# A nanobody against an acyl carrier protein, mutation by mutation

The most distinctive residue of this site was a serine at the start of a helix, where acyl carrier proteins typically carry their phosphopantetheine arm. Our target was an acyl carrier protein from Enterobacterales, and our binder a nanobody. Every structure and outcome here was computed, and nothing was tested at the bench.

Target: MDEVKDKVVGILVGNFGLNEEKVKENNDLESLGVDSIITIEIQLDLERAFNIKIPDGDILTNFTVLDISTYIKNKG

Starting nanobody: QVQLQESGGGLVQAGGSLRLSCAASAADSRIYMLGWYRQAPGKERAAAAAAIDGYPPIAADSVKGRFTISRDNAKNTVYLQMNSLKPEDTAVYYCAARLSRRNLGYYWGQGTQVTVSS

This is the structural model for those sequences.
């Protein structure tokens, strides 16, 4: 059970309406309709949810849910 | 459902200023995101600035400190104040809107040409 990944999926699907199956299949954010503005919205939600700081540009549109989860775990 | 009408484009010398306006008409009273994208010749359309409900103003790194976005929610109108213009700012500027956070689809204006001469 990967609690970080589950929480990231919840944010992407619940807050931004991304397709849950495509997110879980590790489609990148760009293929799900996320551009550079929307990545900033996602970063702010992730900062609040995980109580971390994410400099602008750290989450890229070619990131997948796995990439985001790894990023958050490394911020520890 | 949303119609966007840009104005304020034109020709300006480098170092000059322009102010773009975009009036949005929608069935509902509030639009979640209003912003500006631009497309330079031979390039893909890229974000310039955005005003998102509940977020601080967003600007691309290439225009930070020079462009200021502001929004009048009573008029559903967004403004882009462009200062210290450079020839590389030459582009068609498009107003963009998203109706809700959970809808990633954009509505687009027709675009307004901004040309910055050296």
């Amino acid at each position: 059970m990967d609690e970080v990944k589950d929480k990231v999926v919840g944010i992407l699907v619940g807050n931004f309406g991304l397709n849950e199956e495509k997110v879980k299949e590790n489609n990148d954010l760009e293929s799900l309709g996320v551009d550079s503005i929307i990545t900033i919205e996602i970063q702010l939600d992730l900062e609040r949810a995980f109580n971390i700081k994410i400099p602008d540009g750290d989450i890229l549109t070619n990131f997948t849910v796995l990439d985001i989860s790894t990023y958050i775990k490394n911020k520890g | 459902q949303v119609q966007l009408q840009e104005s304020g484009g034109g020709l300006v010398q480098a170092g000059g200023s322009l102010r773009l306006s975009c009036a949005a008409s929608a069935a509902d009273s509030r639009i979640y995101m209003l912003g500006w994208y631009r497309q330079a010749p031979g390039k893909e359309r890229a974000a310039a600035a955005a005003a998102i409900d509940g977020y601080p103003p967003i600007a691309a790194d290439s225009v930070k400190g020079r462009f200021t976005i502001s929004r009048d929610n009573a008029k559903n109108t967004v403004y882009l104040q462009m200062n210290s213009l450079k020839p590389e700012d030459t582009a068609v500027y498009y107003c963009a809107a998203r109706l809700s956070r959970r809808n990633l689809g954009y509505y687009w204006g027709q675009g307004t040409q901004v040309t910055v001469s050296s």

Just past that serine, S36, the target offered hydrophobic I37, I38, I40 and L44, with acidic D35, E41 and D45 close by. Numbering ran sequentially along each chain, without an antibody scheme. Each mutant was compared with the parent sequence, the best design up to that point.

## Y55V

We began in the binder's CDR2, where Y55 lay against the target's E41 and L44. Replacing it with valine was predicted to be helpful. V55 kept only the L44 contact, suggesting that a small hydrophobic group was enough here. The mutant became the parent sequence.

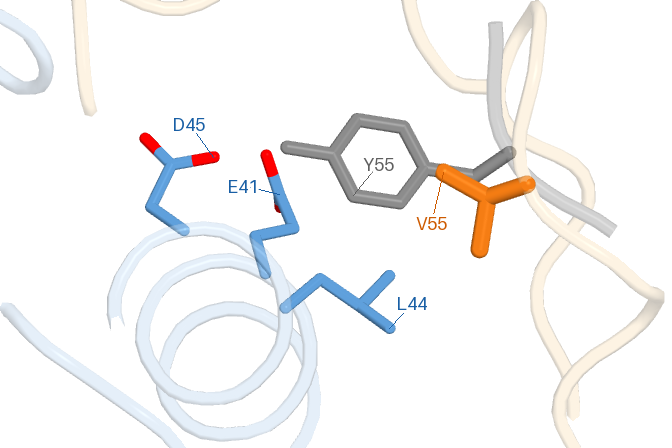
Y55V near E41, L44 and D45, with the old side chain gray, the new one orange and target residues blue. Throughout, dashed lines are the polar contacts of just the one model drawn; the description keeps to bonds found in a majority of the models.

## R98H

In CDR3, the binder's R98 touched the target's I38 and formed a salt bridge with E41. Histidine here was predicted to be very harmful, and the complex could not be modelled reliably. Shorter and mostly uncharged, histidine probably could not replace the salt bridge.

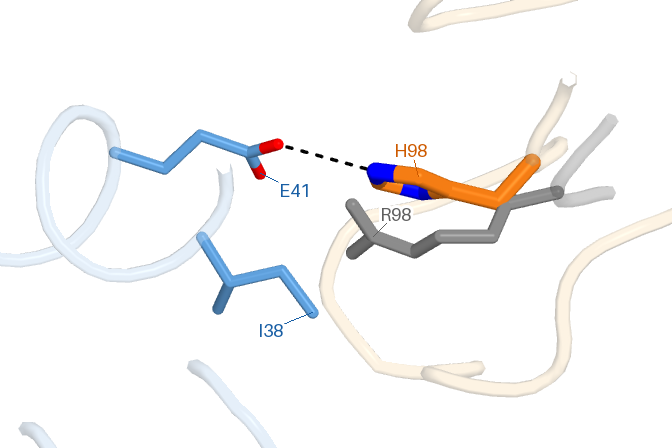
R98H with the target's I38 and E41.

## Y106W

The binder's Y106, also in CDR3, hydrogen-bonded to the target's D35. Tryptophan was predicted to destabilize the complex greatly. W106 only grazed D35 and I38, although the binder's M33 gained a contact with I37. Losing the hydroxyl's hydrogen bond likely contributed.

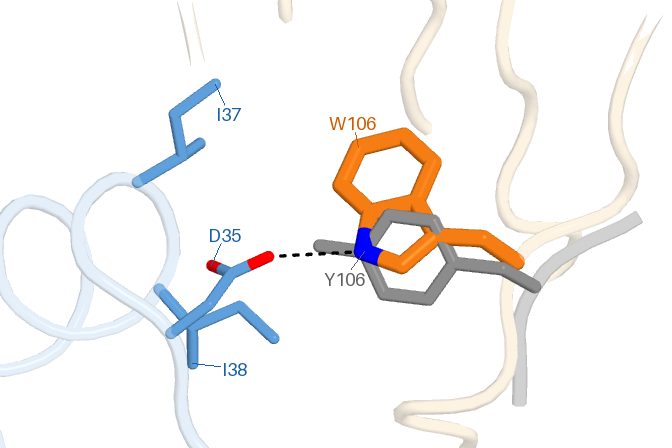
Y106W beside the target's D35, I37 and I38.

## I52V

Back in CDR2, the binder's I52 rested against the target's E41. Trimming it to valine was predicted to stabilize the complex, and the mutation was carried forward. V52 still touched E41, so the contacts did not explain the gain.

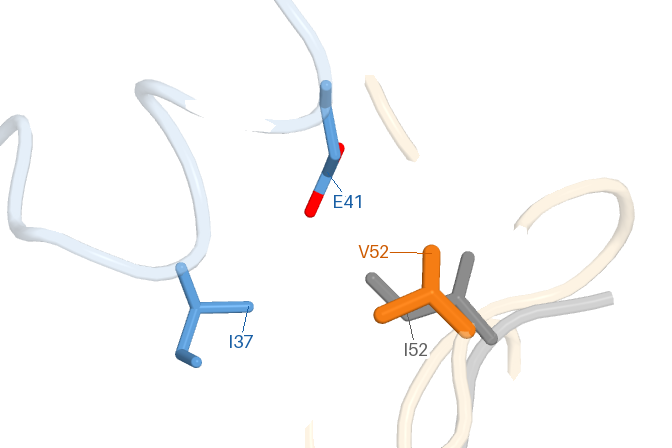
I52V with the target's I37 and E41.

## L104T

The binder's L104, in CDR3, spanned the target's L18, G33 and I38. A threonine there was predicted to be harmful. T104 reached only I38, and was presumably too short and polar to cover this largely nonpolar patch.

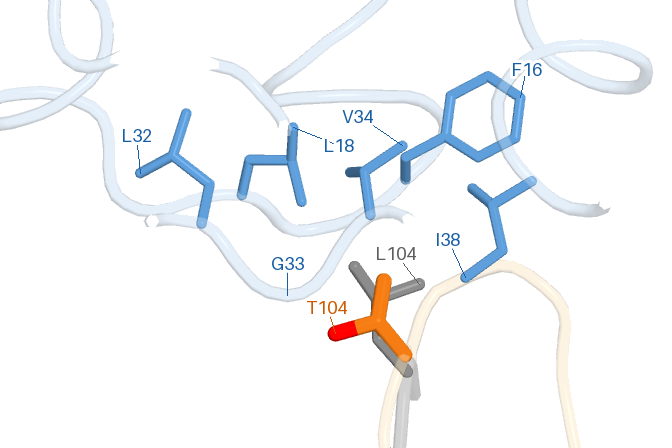
L104T among the target's F16, L18, L32, G33, V34 and I38.

## Y106E

In the current parent sequence, the binder's Y106 hydrogen-bonded to D35 and leaned on both D35 and I38 of the target. Glutamate was predicted to be severely harmful. It placed a negative charge near D35, probably trading attraction for repulsion. A new contact between the binder's Y37 and the target's I37 did not compensate.

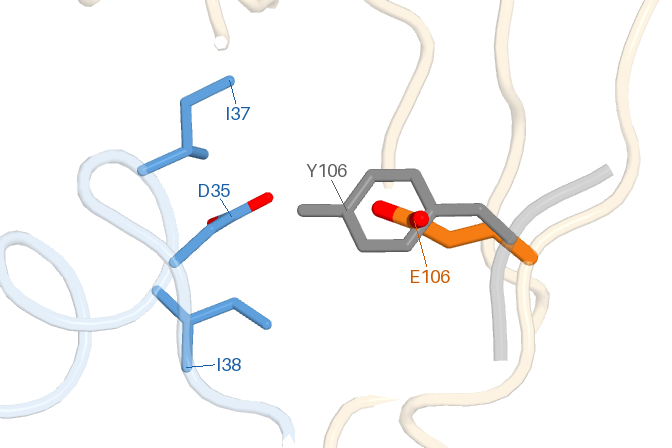
Y106E beside the target's D35, I37 and I38.

## L104Y

Next, tyrosine replaced the binder's L104, which touched the target's L18, G33 and I38. The prediction was a strongly destabilized complex. Y104 kept L18 and I38 and hydrogen-bonded to the backbone of F16, but no longer touched G33. Elsewhere in the binder, R102 lost its hydrogen bond to the target's V13 backbone, and Y106 lost touch with I38. The bulky ring may have displaced its neighbours.

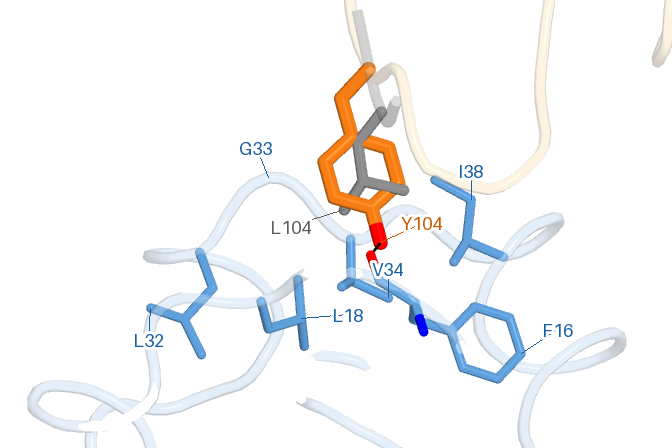
L104Y among the target's F16, L18, L32, G33, V34 and I38.

## I58L

The binder's I58, in CDR2, sat against the target's I37 and I40. Its isomer leucine was predicted to be harmful. L58 touched the same residues, leaving no clear explanation, though isoleucine's branching may have fitted better.

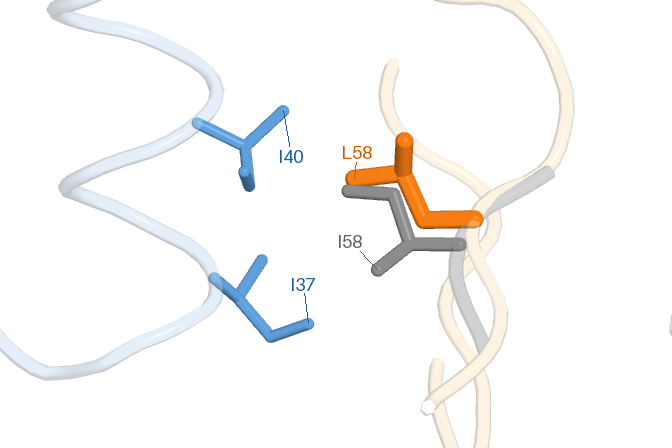
I58L with the target's I37 and I40.

## R98W

Tryptophan then took the place of the binder's R98, which touched the target's I38 and paired with E41. This was predicted to destabilize the complex severely, and no trustworthy binding arrangement emerged. A large neutral ring presumably could not satisfy the acidic E41.

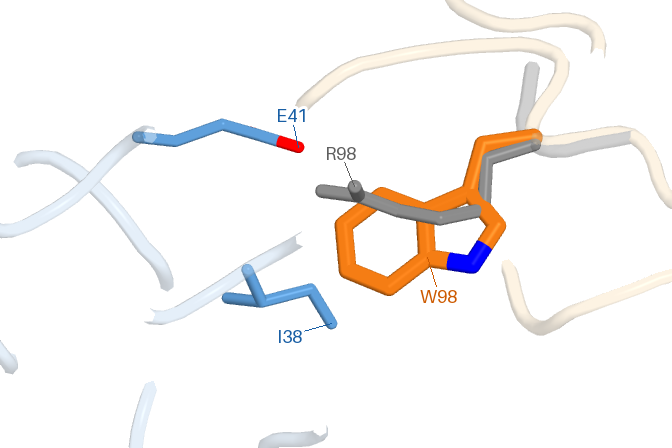
R98W laid onto the earlier design's pose, with the target's I38 and E41.

## A50H

The binder's small A50, in CDR2, touched the target's I37. Histidine was predicted to do great harm. H50 still met I37, and the binder's R102 gained a contact with the target's G17, but V52 lost E41 and I58 lost I37. The ring seemed to crowd its CDR2 neighbours off the helix.

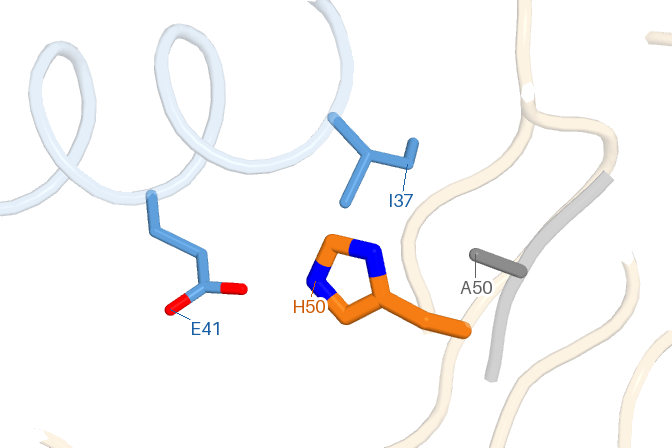
A50H with the target's I37 and E41.

## Y106Q

We returned to the binder's Y106, with its hydrogen bond to the target's D35 and its packing against D35 and I38. Glutamine was predicted to be harmful, though less so than tryptophan or glutamate. Q106 preserved the hydrogen bond but not the packing, and the binder's R102 lost contact with the target's F16. Tyrosine's hydroxyl and ring both appeared to matter.

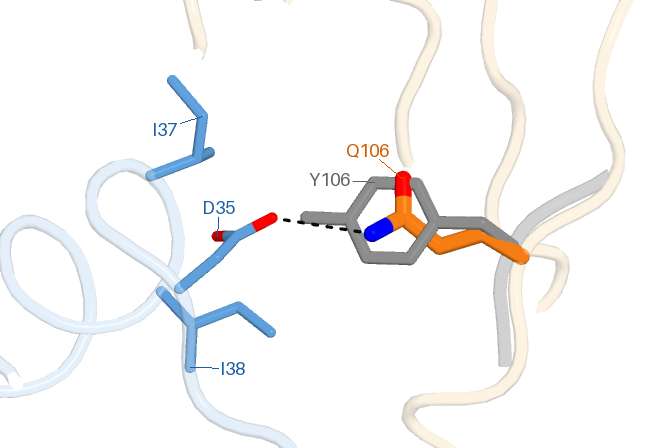
Y106Q beside the target's D35, I37 and I38.

## L104M

Methionine was tried in place of the binder's L104, over the target's L18, G33 and I38. It was predicted to be harmless but no real improvement, so leucine stayed. M104 kept the same partners. Taken with threonine and tyrosine, this suggested a place for a medium-sized hydrophobic side chain.

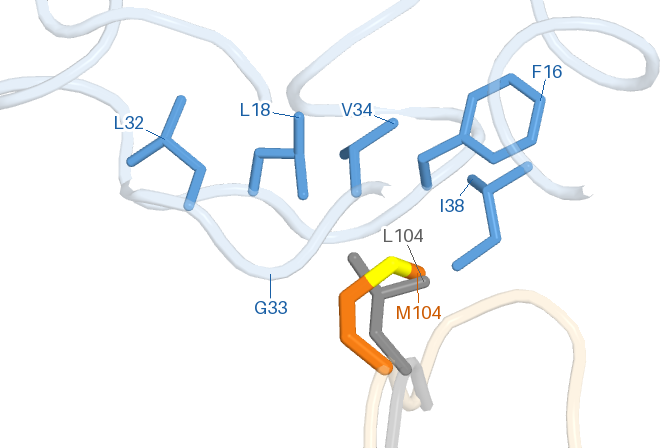
L104M among the target's F16, L18, L32, G33, V34 and I38.

## R101F

In CDR3, the binder's R101 lay against the target's F16 and formed a salt bridge with D45, while sitting near the target's positively charged R48. Phenylalanine was predicted to be highly destabilizing, and the binder's position became uncertain. Removing the charge that paired with D45 was the likely cause.

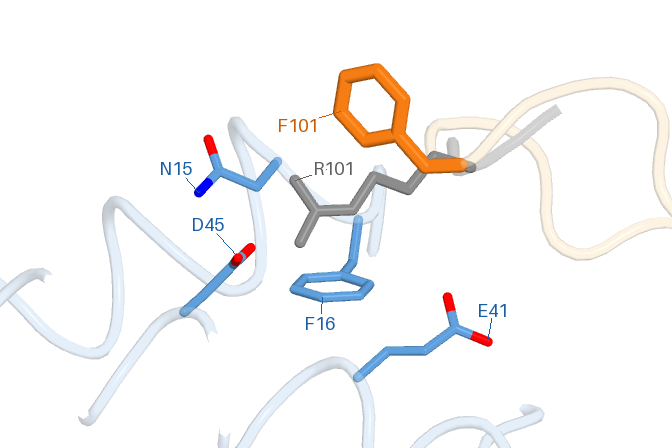
R101F near the target's N15, F16, E41 and D45.

## R101K

Lysine was also substituted for the binder's R101, which touched the target's F16, paired with D45 and approached R48. This mutation was predicted to stabilize the complex, and it joined the parent sequence. K101 retained F16 and the salt bridge without the close approach to R48. It plausibly kept the attraction while easing a repulsion.

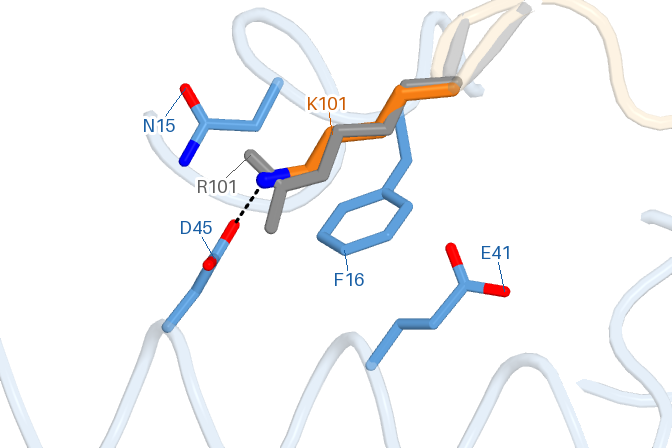
R101K near the target's N15, F16, E41 and D45.

## Y32Q

In CDR1, the binder's Y32 both hydrogen-bonded to the target's E41 and rested against it. The switch to glutamine was predicted to be harmful. Q32 kept only the hydrogen bond, so the ring's packing probably counted too.

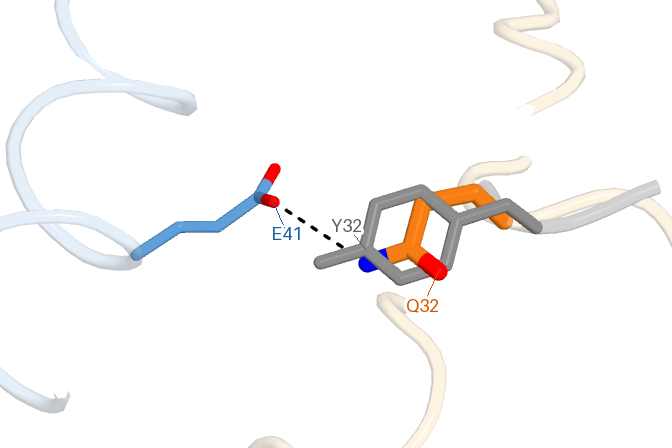
Y32Q with the target's E41.

## R98Y

Tyrosine replaced the binder's R98, the residue that touched the target's I38 and bridged to E41. Great harm was predicted, and the modelling settled on no dependable arrangement. As with histidine and tryptophan, a ring apparently could not stand in for a long, positive side chain.

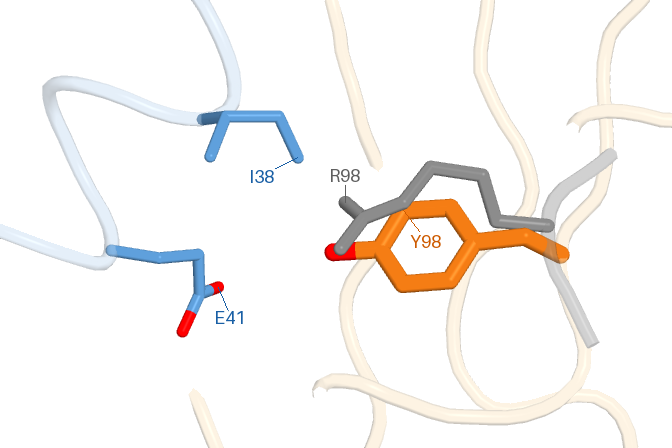
R98Y with the target's I38 and E41.

## The resulting nanobody

The best design carried Y55V, I52V and R101K. It was predicted to form a far more stable complex than the starting nanobody, with a confidently modelled interface.

Final nanobody: QVQLQESGGGLVQAGGSLRLSCAASAADSRIYMLGWYRQAPGKERAAAAAAVDGVPPIAADSVKGRFTISRDNAKNTVYLQMNSLKPEDTAVYYCAARLSKRNLGYYWGQGTQVTVSS

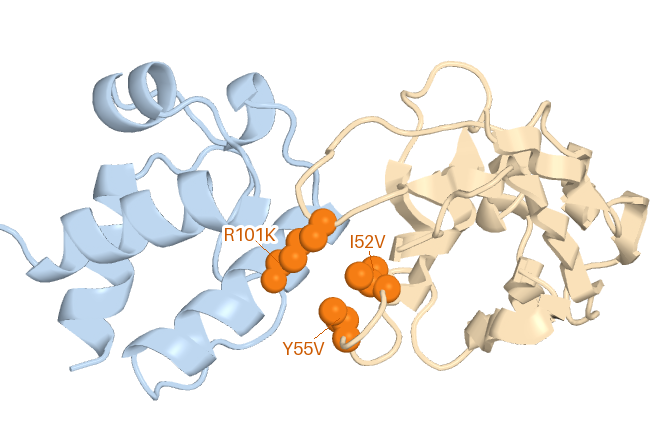
The whole final complex, with the target pale blue, the binder pale orange and side chains that differ from the start as orange spheres.

## What this target wanted

The predictions favored positive charges facing the target's acidic helix: arginine at binder position 98 for E41, and lysine at 101 for D45. They favored tyrosines at 32 and 106, able both to hydrogen-bond and to pack near E41 and D35. The binder's Y37, bonded to D35, and R102, bonded to the V13 and G14 backbone, also held the interface but were never varied.

Along the target's I37, I40, E41 and L44, the predictions preferred compact hydrophobic residues in CDR2: alanine at 50, valine at 52 and 55, and isoleucine at 58. Binder position 104, next to the target's G33 and I38, suited leucine or methionine.

The changes to avoid, by these predictions, were rings in place of the salt-bridging residues, a negative charge beside D35, bulky side chains at 50, 104 or 106, and smaller polar replacements that gave up packing, even when a hydrogen bond survived.